Student: The target is the core-binding (CB) domain-containing protein from Aphanomyces, and the binder is an antibody Fv.
Target sequence: MTSRSSSTIEEARRNRISEDTRTGYASGINQVVKWAKLVYKNNLLRESSESACGYSLDLSEFSYNDFLEFLVWTVRNKPAIQPGTLSSYRSATKSLYKDHNLAIPDEFT
Starting binder, with H: for the heavy chain and L: for the light, each numbered straight along its sequence: VH: EVQLVESGGGLVQPGGSLRLSCAASGFTFRNSVMVWVRQAPGKGLEWVAFILLGEDDTYYADTMKGRFTISRDNSKNTLYLQMNSLRAEDTAVYYCTRLQYNESVRGVWGQGTLVTVSS VL: DIQMTQSPSSLSASVGDRVTITCSASSSVYDVYWYQQKPGKSPKPWIYRTSNLVSGVPSRFSGSGSGTDFTLTISSLQPEDFATYYCQHMDTETLTFGQGTKVEIK

In silico complex, binder last:
């Protein structure tokens, strides 16, 4: 029996999810990062060579209250935004915590 | 002292190119959202482009897309506007500005640099 | 794209008058910014995020509004207030100015 370890199966699933889902999550994170730059919350950001815009969220500083501020700002500045898009921002943020092996704050669930 | 000084304006023929520079001092340039705004003689203010903290994080007014490129060099505290395929309607004073956000992020405008596009 | 329409385009008023300038957005915006510009000079930041006076702006100026309708008010017009006033909105991808309101002193 050729047994694959569960970590090998998880790596295959993570790689496939990373291709499709990570592109979508990176887009969502980029929107939060753009907001933080625009409203001068640079303390929520860290430089990242892996990000197209040169920045990502600093999860040691970024809080759920910051995420709520982003959502309120977004809805008020983009009144045509779809609820599914707002939900995707939440999912992208949760995925970023997972990628860094951090506990997801309860308020995100 | 917070200061912005534009340079590079002048007379250019239609179809020509110019590169504007804006030297910044007195604030942490790399942390600032920077904007180009123009004003044709006797007209109102018109947004040209802005750039967020990342060098590729650039946005343009629809009428400028494809012809103008905003860029920044954070090591030189300098904002740039590359203008190509210039037309007579691009004649304006071009301002470099940082928008006022709060008491620490104070708004400032440069003196402007005149671009004249004429044959 | 959001359009910002100022009203009136120009006005004349006497020293001491209360002056109100409006700025209407084509769809809801979070905040607007106001600028004062005198002839031959660069614009000056005047009011930021709807209601906050830039340091050094006289207290006779105020800003208010929400949604699509915003105002700049001068409670008692002074001779040095002769200028053109612009409103402005910005989001993560666009920035828009109103067409301006010229204030003239009788």
């Amino acid at each position: 029996m050729t047994s694959r370890s569960s970590s090998t199966i998880e790596e295959a699933r993570r790689n496939r999810i990373s291709e499709d889902t990570r592109t979508g999550y990176a887009s969502g994170i980029n929107q939060v990062v753009k907001w933080a730059k625009l409203v001068y919350k640079n303390n929520l950001l860290r430089e990242s060579s892996e990000s197209a815009c040169g920045y990502s969220l600093d999860l040691s500083e970024f809080s759920y209250n910051d995420f709520l501020e982003f959502l309120v700002w977004t809805v008020r500045n983009k009144p045509a935004i779809q609820p599914g898009t707002l939900s995707s921002y939440r999912s992208a943020t949760k995925s970023l915590y997972k990628d860094h092996n951090l506990a997801i704050p309860d308020e995100f669930t | 002292e917070v200061q912005l000084v534009e340079s590079g304006g002048g007379l250019v023929q239609p179809g020509g190119s110019l590169r504007l520079s804006c030297a910044a001092s007195g604030f942490t340039f790399r942390n600032s959202v920077m904007v180009w705004v123009r004003q044709a003689p006797g007209k109102g203010l018109e947004w040209v482009a802005f750039i967020l903290l990342g060098e590729d994080d650039t946005y343009y007014a629809d009428t400028m897309k494809g012809r103008f490129t905003i860029s920044r060099d954070n090591s030189k505290n300098t904002l740039y506007l590359q203008m190509n395929s210039l037309r007579a309607e691009d004649t304006a004073v071009y301002y470099c500005t940082r928008l006022q956000y709060n008491e620490s992020v104070r708004g400032v405008w440069g003196q402007g640099t005149l671009v004249t596009v004429s044959s | 794209d959001i359009q910002m329409t100022q009203s009136p385009s120009s006005l004349s008023a006497s020293v001491g008058d209360r002056v109100t300038i409006t700025c209407s957005a084509s769809s809801s915006v979070y905040d607007v910014y106001w600028y004062q510009q005198k002839p031959g000079k660069s614009p000056k930041p005047w009011i930021y995020r709807t209601s906050n006076l830039v340091s050094g702006v006289p207290s006779r100026f105020s800003g208010s509004g929400s949604g699509t309708d915003f105002t700049l008010t001068i409670s008692s017009l002074q001779p040095e207030d002769f200028a053109t006033y612009y409103c402005q909105h910005m989001d993560t991808e666009t920035l828009t100015f109103g067409q301006g309101t010229k204030v003239e002193i009788k």
The structures and the binding verdicts alike are computed from predicted models, not measured.

Student: Help me understand what H:R30->W, in CDR-H1, does to how well the binder recognises the target.

Tutor: Recognition is predicted to improve, so W30 joins the current lead. That is surprising from the contacts: R30 forms a salt bridge with the target's E47, while W30 has no steady contact. Elsewhere, H:L53 gains a backbone hydrogen bond to K37 and L:T92 packs against W35, but H:Y101 loses its bond to the backbone of V39. These mixed changes don't fully explain the gain.

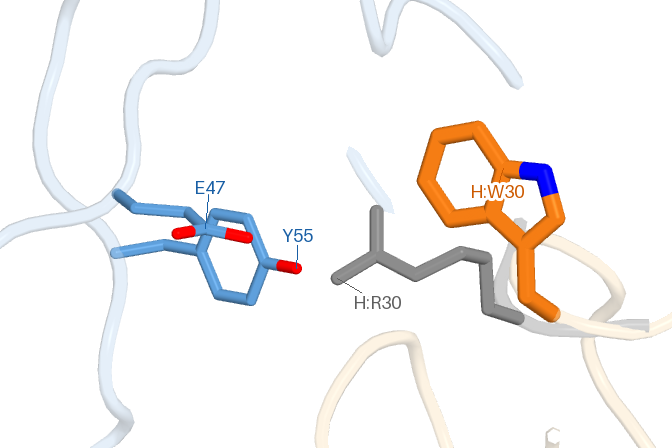
Close-up of H:R30->W, with the old side chain in gray, the new one in orange and the target's E47 and Y55 in blue. The close-ups each come from a single predicted structure, whose polar contacts are dashed; the discussion ignores those that don't recur across predictions.

Student: True or false: with H:V105->Y, in CDR-H3, the binder holds the target less tightly than the current lead does.

Tutor: True, and by a large margin in the predictions; V105 stays. Valine packs against the target's Y40. With tyrosine, the model finds no placement it can trust, so there are no new contacts to read. Perhaps the much larger ring is too big for this spot.

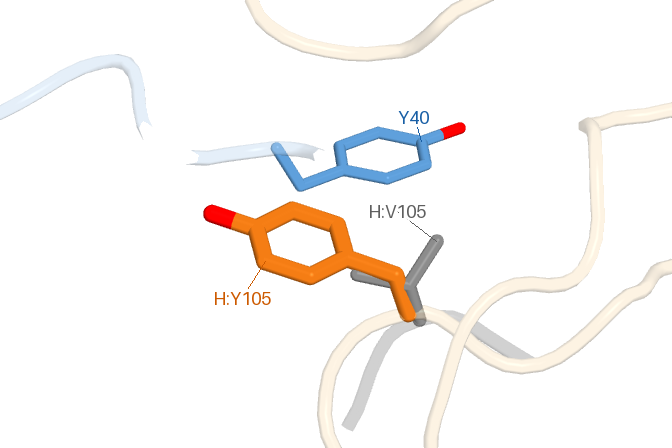
Close-up of H:V105->Y beside the target's Y40.

Student: Tell me whether a four-part round affects binding: H:R98->Q and H:V105->M in CDR-H3, with L:M90->I and L:E93->Y in CDR-L3.

Tutor: It seems to: predicted binding weakens greatly, and the lead is unchanged. Before, R98 only grazes the target's Y40, V105 packs on Y40, M90 packs on L38, and E93 forms a salt bridge with K34. Afterwards no reliable pose emerges. Uncharged tyrosine cannot replace that salt bridge, which may contribute, but the round can't say which replacement does the damage.

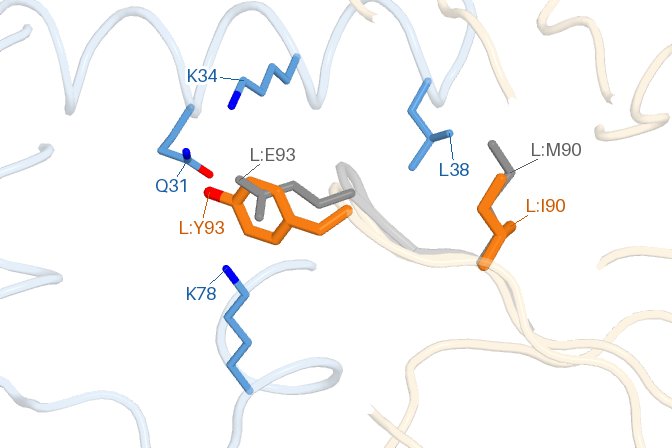
Close-up of L:E93->Y and L:M90->I, the variant laid onto the earlier design's pose, with the target's Q31, K34, L38 and K78.

Student: Does another set weaken or strengthen the predicted grip: H:L52->F and H:Y59->F in CDR-H2, H:R98->Y in CDR-H3, and L:Y30->L in CDR-L1?

Tutor: It weakens it severely, so none of the four is kept. In the lead, L52 packs on the target's K34 and K37, while Y59 packs on K34 and hydrogen-bonds to it. R98 has only slight contact with Y40. L:Y30 packs on W73 and R76, and its backbone bonds to N77. The variant has no dependable pose. Phenylalanine lacks the hydroxyl that Y59 offers K34, one plausible cost among several.

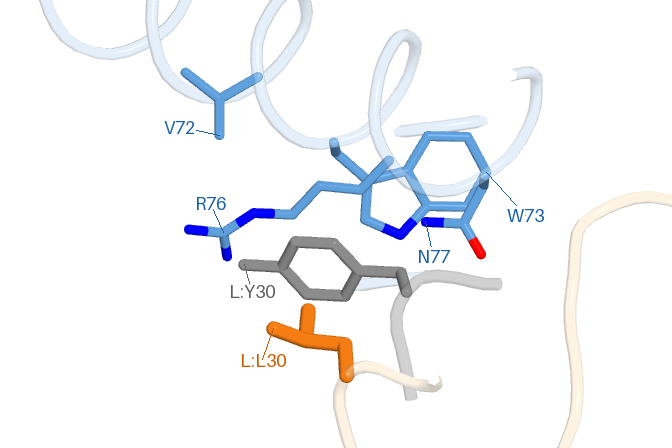
Close-up of L:Y30->L with the target's V72, W73, R76 and N77.

Student: Rank L:E93->L, in CDR-L3, against the current lead: which is expected to bind more strongly?

Tutor: The lead is, by a plain margin, so E93 remains. Its salt bridge with the target's K34 disappears, and L93 makes no steady contact. L:Y30 gains a backbone bond with R76 and L:T92 a hydrogen bond to K78, but L:D91 stops packing on W73 and T92 on W35. The likely reason is that leucine has no charge to pair with the lysine.

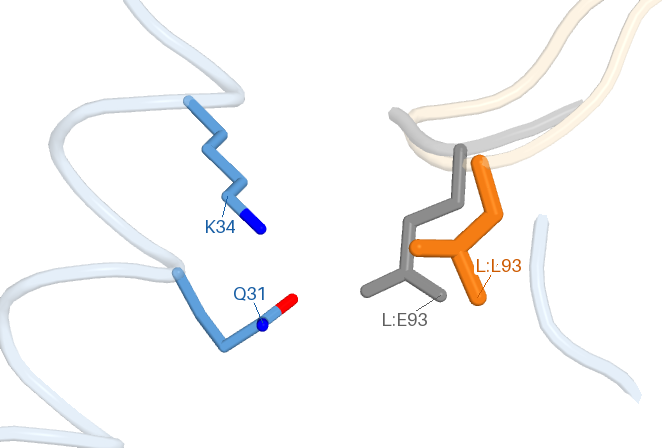
Close-up of L:E93->L with the target's Q31 and K34.

Student: Would L:D91->Y, also in CDR-L3, tend to improve or spoil binding?

Tutor: It is predicted to spoil it badly, and D91 stays. The aspartate packs on the target's W73; with tyrosine, the complex has no trustworthy pose. My inference is that a small side chain fits here and a bulky one does not.

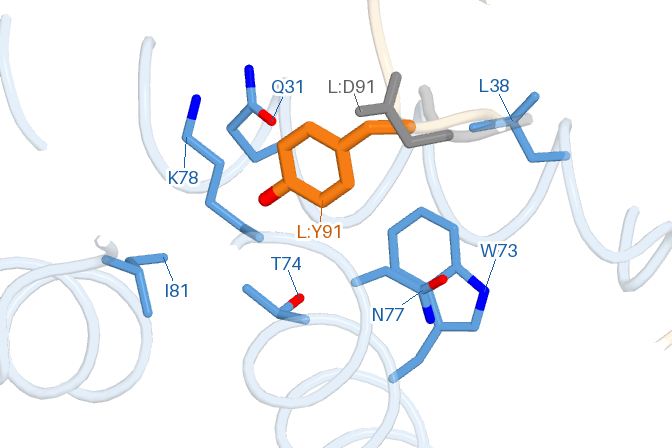
Close-up of L:D91->Y with the target's Q31, L38, W73, T74, N77, K78 and I81.

Student: Back in CDR-H1, what does H:N31->D do to recognition of the target?

Tutor: Recognition is predicted to improve clearly, and D31 enters the current lead. N31 makes only slight contact with the target's Y40 and N42, whereas D31 has a backbone hydrogen bond to N42. Since the backbone makes that bond, the contacts don't show directly what the new acidic side chain contributes.

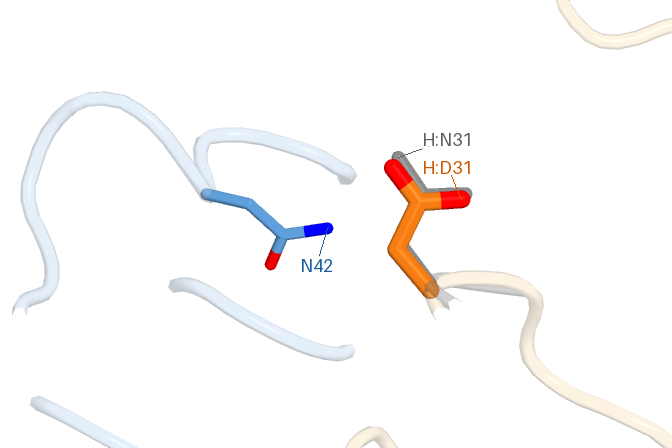
Close-up of H:N31->D with the target's N42.

Student: True or false: H:V105->R makes the binder hold on less tightly than the lead does.

Tutor: True, according to the predictions, though the loss is smaller than with tyrosine. V105 is retained. Arginine still packs on the target's Y40, and H:L99 even gains a backbone hydrogen bond to Y40, so the contacts alone don't explain the drop. Arginine is also much larger than valine, which may be the problem.

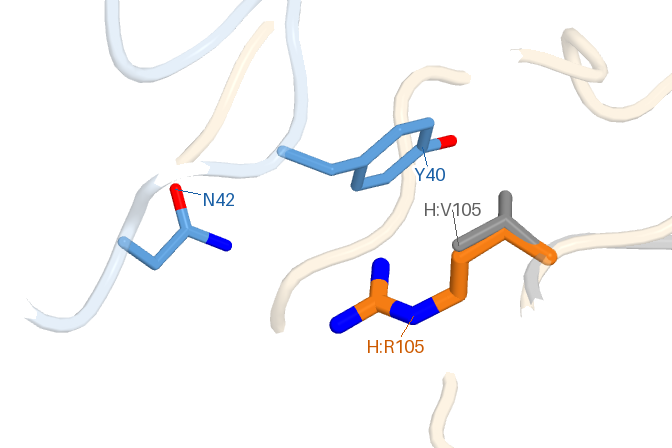
Close-up of H:V105->R with the target's Y40 and N42.

Student: Does this round affect binding: H:D31->L in CDR-H1, L:S28->E and L:Y30->W in CDR-L1, and L:T92->G in CDR-L3?

Tutor: It seems to: binding is predicted to weaken greatly, and the lead stands. H:D31 gives up its backbone bond to the target's N42, though leucine packs there. S28 loses a side-chain bond to the backbone of R76, and E28 hardly meets P79. Tryptophan packs on R76 and N77 but loses Y30's packing on W73 and backbone bond to N77. T92 packs on K34, W35 and W73; G92 only grazes K34, L38 and W73, probably because glycine has no side chain to pack. L:H89's bond to N77 and L:D91's packing on W73 also go. Blame can't be divided among the four.

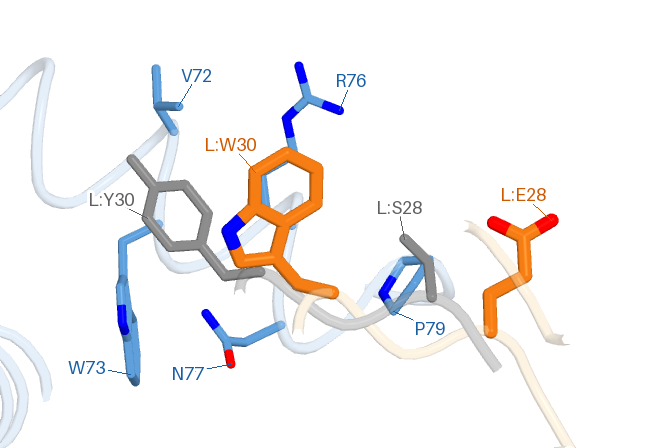
Close-up of L:Y30->W and L:S28->E with the target's V72, W73, R76, N77 and P79.

Student: Does H:L53->P, in CDR-H2, weaken or strengthen the predicted grip?

Tutor: It weakens it, so L53 stays. Both residues pack on the target's K37 and keep a backbone hydrogen bond to it, but proline loses the packing on Y55. Its compact side chain probably offers less reach than leucine's.

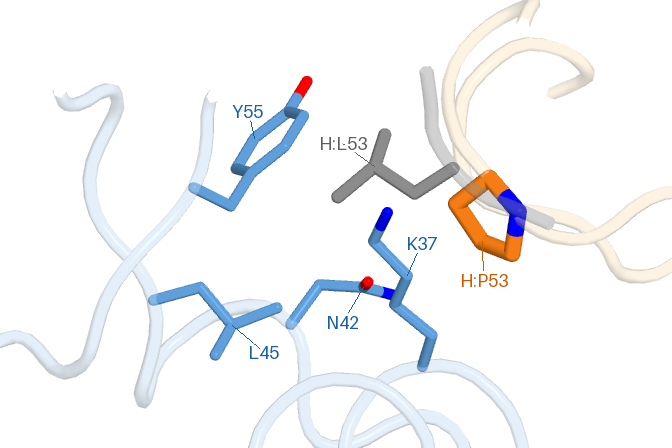
Close-up of H:L53->P with the target's K37, N42, L45 and Y55.

Student: Now take L:M90->I alone, in CDR-L3. Which ranks higher, the variant or the lead?

Tutor: Neither; they are predicted to be about equal, and the lead keeps M90. Both side chains pack on the target's L38, as expected for two nonpolar residues of similar size. H:D31 loses its backbone bond to N42, without a clear change in the ranking.

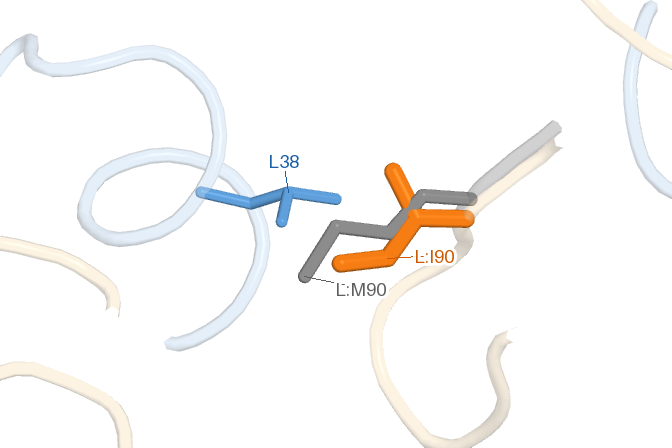
Close-up of L:M90->I with the target's L38.

Student: Does H:L52->M, in CDR-H2, tend to improve or spoil binding?

Tutor: It seems to do neither in the predictions, and L52 remains in the lead. Leucine packs on the target's K34 and K37; methionine packs on K37 and L38. One nonpolar side chain appears able to stand in for the other.

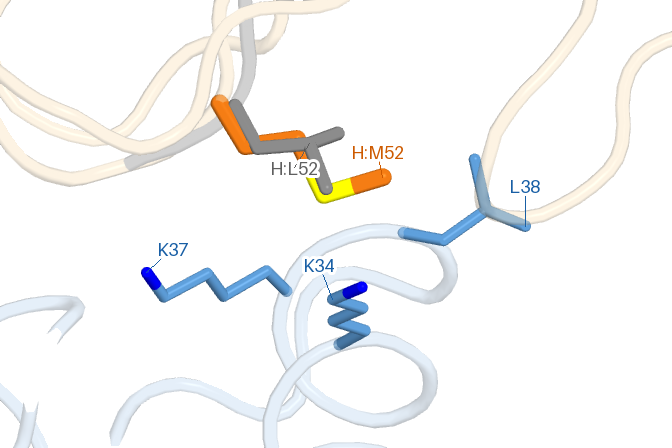
Close-up of H:L52->M with the target's K34, K37 and L38.

Student: What happens to recognition with H:L53->K and H:D56->S in CDR-H2, L:Y30->D in CDR-L1, and L:M90->I in CDR-L3, all together?

Tutor: Recognition is predicted to improve clearly, and all four enter the current lead. K53 keeps L53's backbone bond to the target's K37 and its packing on K37 and Y55, adding N42 and L45. D56 has no steady contact; S56 just grazes C53. Y30 packs on W73 and R76 and has a backbone bond to N77. D30 keeps these, packs on N77 too, and adds side-chain bonds to W73 and N77 and a backbone bond to R76. Its negative charge probably suits the neighbourhood of R76. I90 packs on L38, as M90 does. H:D31 now packs on N42, and H:V33 and H:L52 reach L38. M90->I alone is neutral, but credit among the other three, or their combination, stays open.

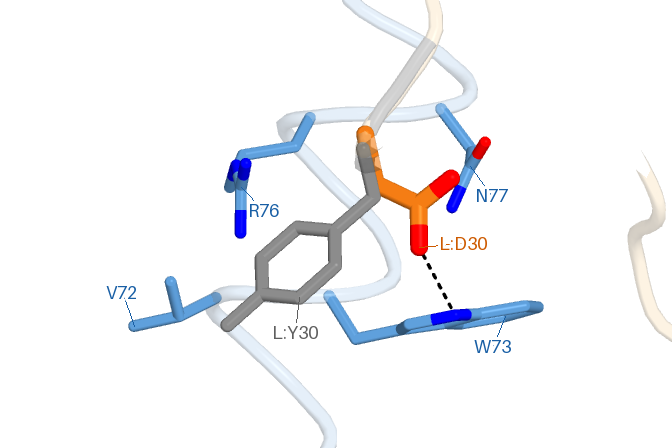
Close-up of L:Y30->D with the target's V72, W73, R76 and N77.

Student: True or false: H:D31->R, H:K53->S, L:D30->Q and L:E93->Q together make a binder that holds the target less tightly than this lead.

Tutor: True, by a large predicted margin; all four are dropped. R31 only grazes the target's Y40 and N42, where D31 packs on N42. S53 keeps the backbone bond to K37 and gains a hydrogen bond to N42, but loses K53's packing. Q30 loses D30's side-chain bonds to W73 and N77. Q93 loses E93's salt bridge with K34, presumably because glutamine is uncharged. L:D31's salt bridge with R76 and L:H89's bond to N77 vanish too. The separate costs can't be untangled.

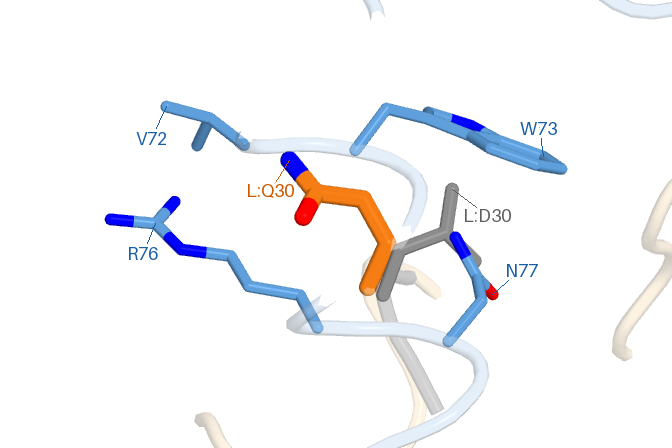
Close-up of L:D30->Q with the target's V72, W73, R76 and N77.

Student: Does combining H:Y59->M in CDR-H2, L:S28->R and L:V29->L in CDR-L1, and L:D91->E in CDR-L3 affect binding?

Tutor: It seems to: binding is predicted to weaken greatly, and the lead is unchanged. There, Y59 packs on the target's K34 and hydrogen-bonds to it, S28 bonds to the backbone of R76 and packs on P79, V29 barely meets R76 and N77, and D91 packs on W73. The variant yields no reliable pose. Methionine lacks tyrosine's hydroxyl, a possible cost, but no single replacement can be blamed.

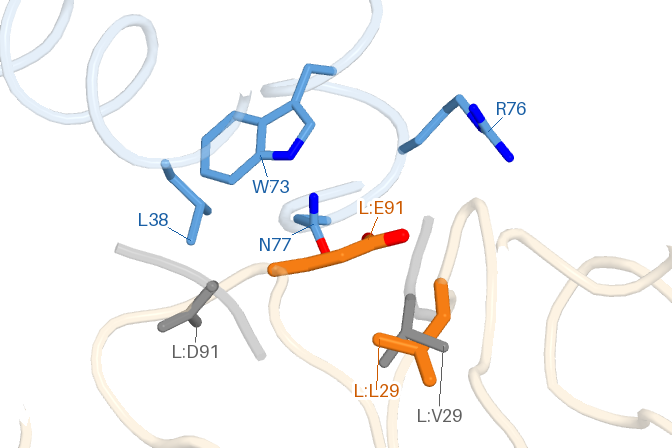
Close-up of L:D91->E and L:V29->L, the variant laid onto the earlier design's pose, with the target's L38, W73, R76 and N77.

Student: Which design finishes on top, and what does this target want from a binder?

Tutor: The best is the lead carrying H:R30->W, H:N31->D, H:L53->K, H:D56->S, L:Y30->D and L:M90->I, predicted to bind far better than the start.
Final binder: VH: EVQLVESGGGLVQPGGSLRLSCAASGFTFWDSVMVWVRQAPGKGLEWVAFILKGESDTYYADTMKGRFTISRDNSKNTLYLQMNSLRAEDTAVYYCTRLQYNESVRGVWGQGTLVTVSS VL: DIQMTQSPSSLSASVGDRVTITCSASSSVDDVYWYQQKPGKSPKPWIYRTSNLVSGVPSRFSGSGSGTDFTLTISSLQPEDFATYYCQHIDTETLTFGQGTKVEIK

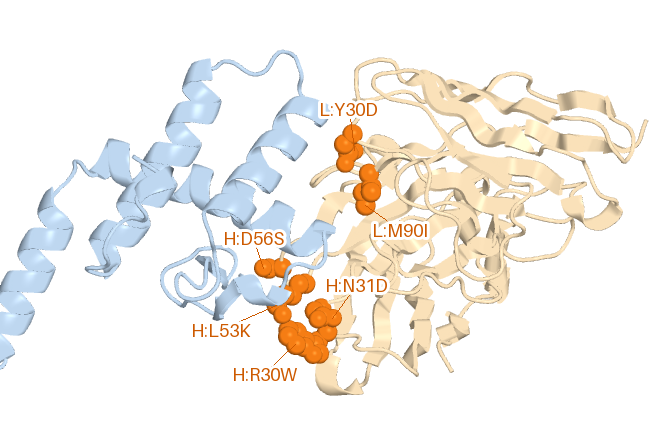
The whole final complex, target pale blue and binder pale orange, with the side chains that differ from the start as orange spheres.

Tutor: The predictions favor an acid at L:93 to pair with the target's K34: leucine alone costs binding, and tyrosine and glutamine appear only in groups that fail. H:D57 pairs similarly with K37, though it is never tested. Against Y40, H:105 favors compact valine; tyrosine and arginine each do worse alone. L:91 favors small aspartate beside W73, with tyrosine a severe loss. Nonpolar side chains suit L38 and its surroundings: methionine and isoleucine are interchangeable at L:90, as are leucine and methionine at H:52.

At H:53, reach across K37 and Y55 seems useful: proline does worse, while lysine belongs to a group that gains. H:31 favors aspartate over asparagine, and H:30 tryptophan over arginine, for reasons the contacts leave unclear. Aspartate at L:30, tyrosine at H:59, and serine at L:28 look worth keeping near W73, R76 and K34, but their evidence comes only from combined changes. Above all, avoid removing the acid at L:93 or enlarging H:105 or L:91.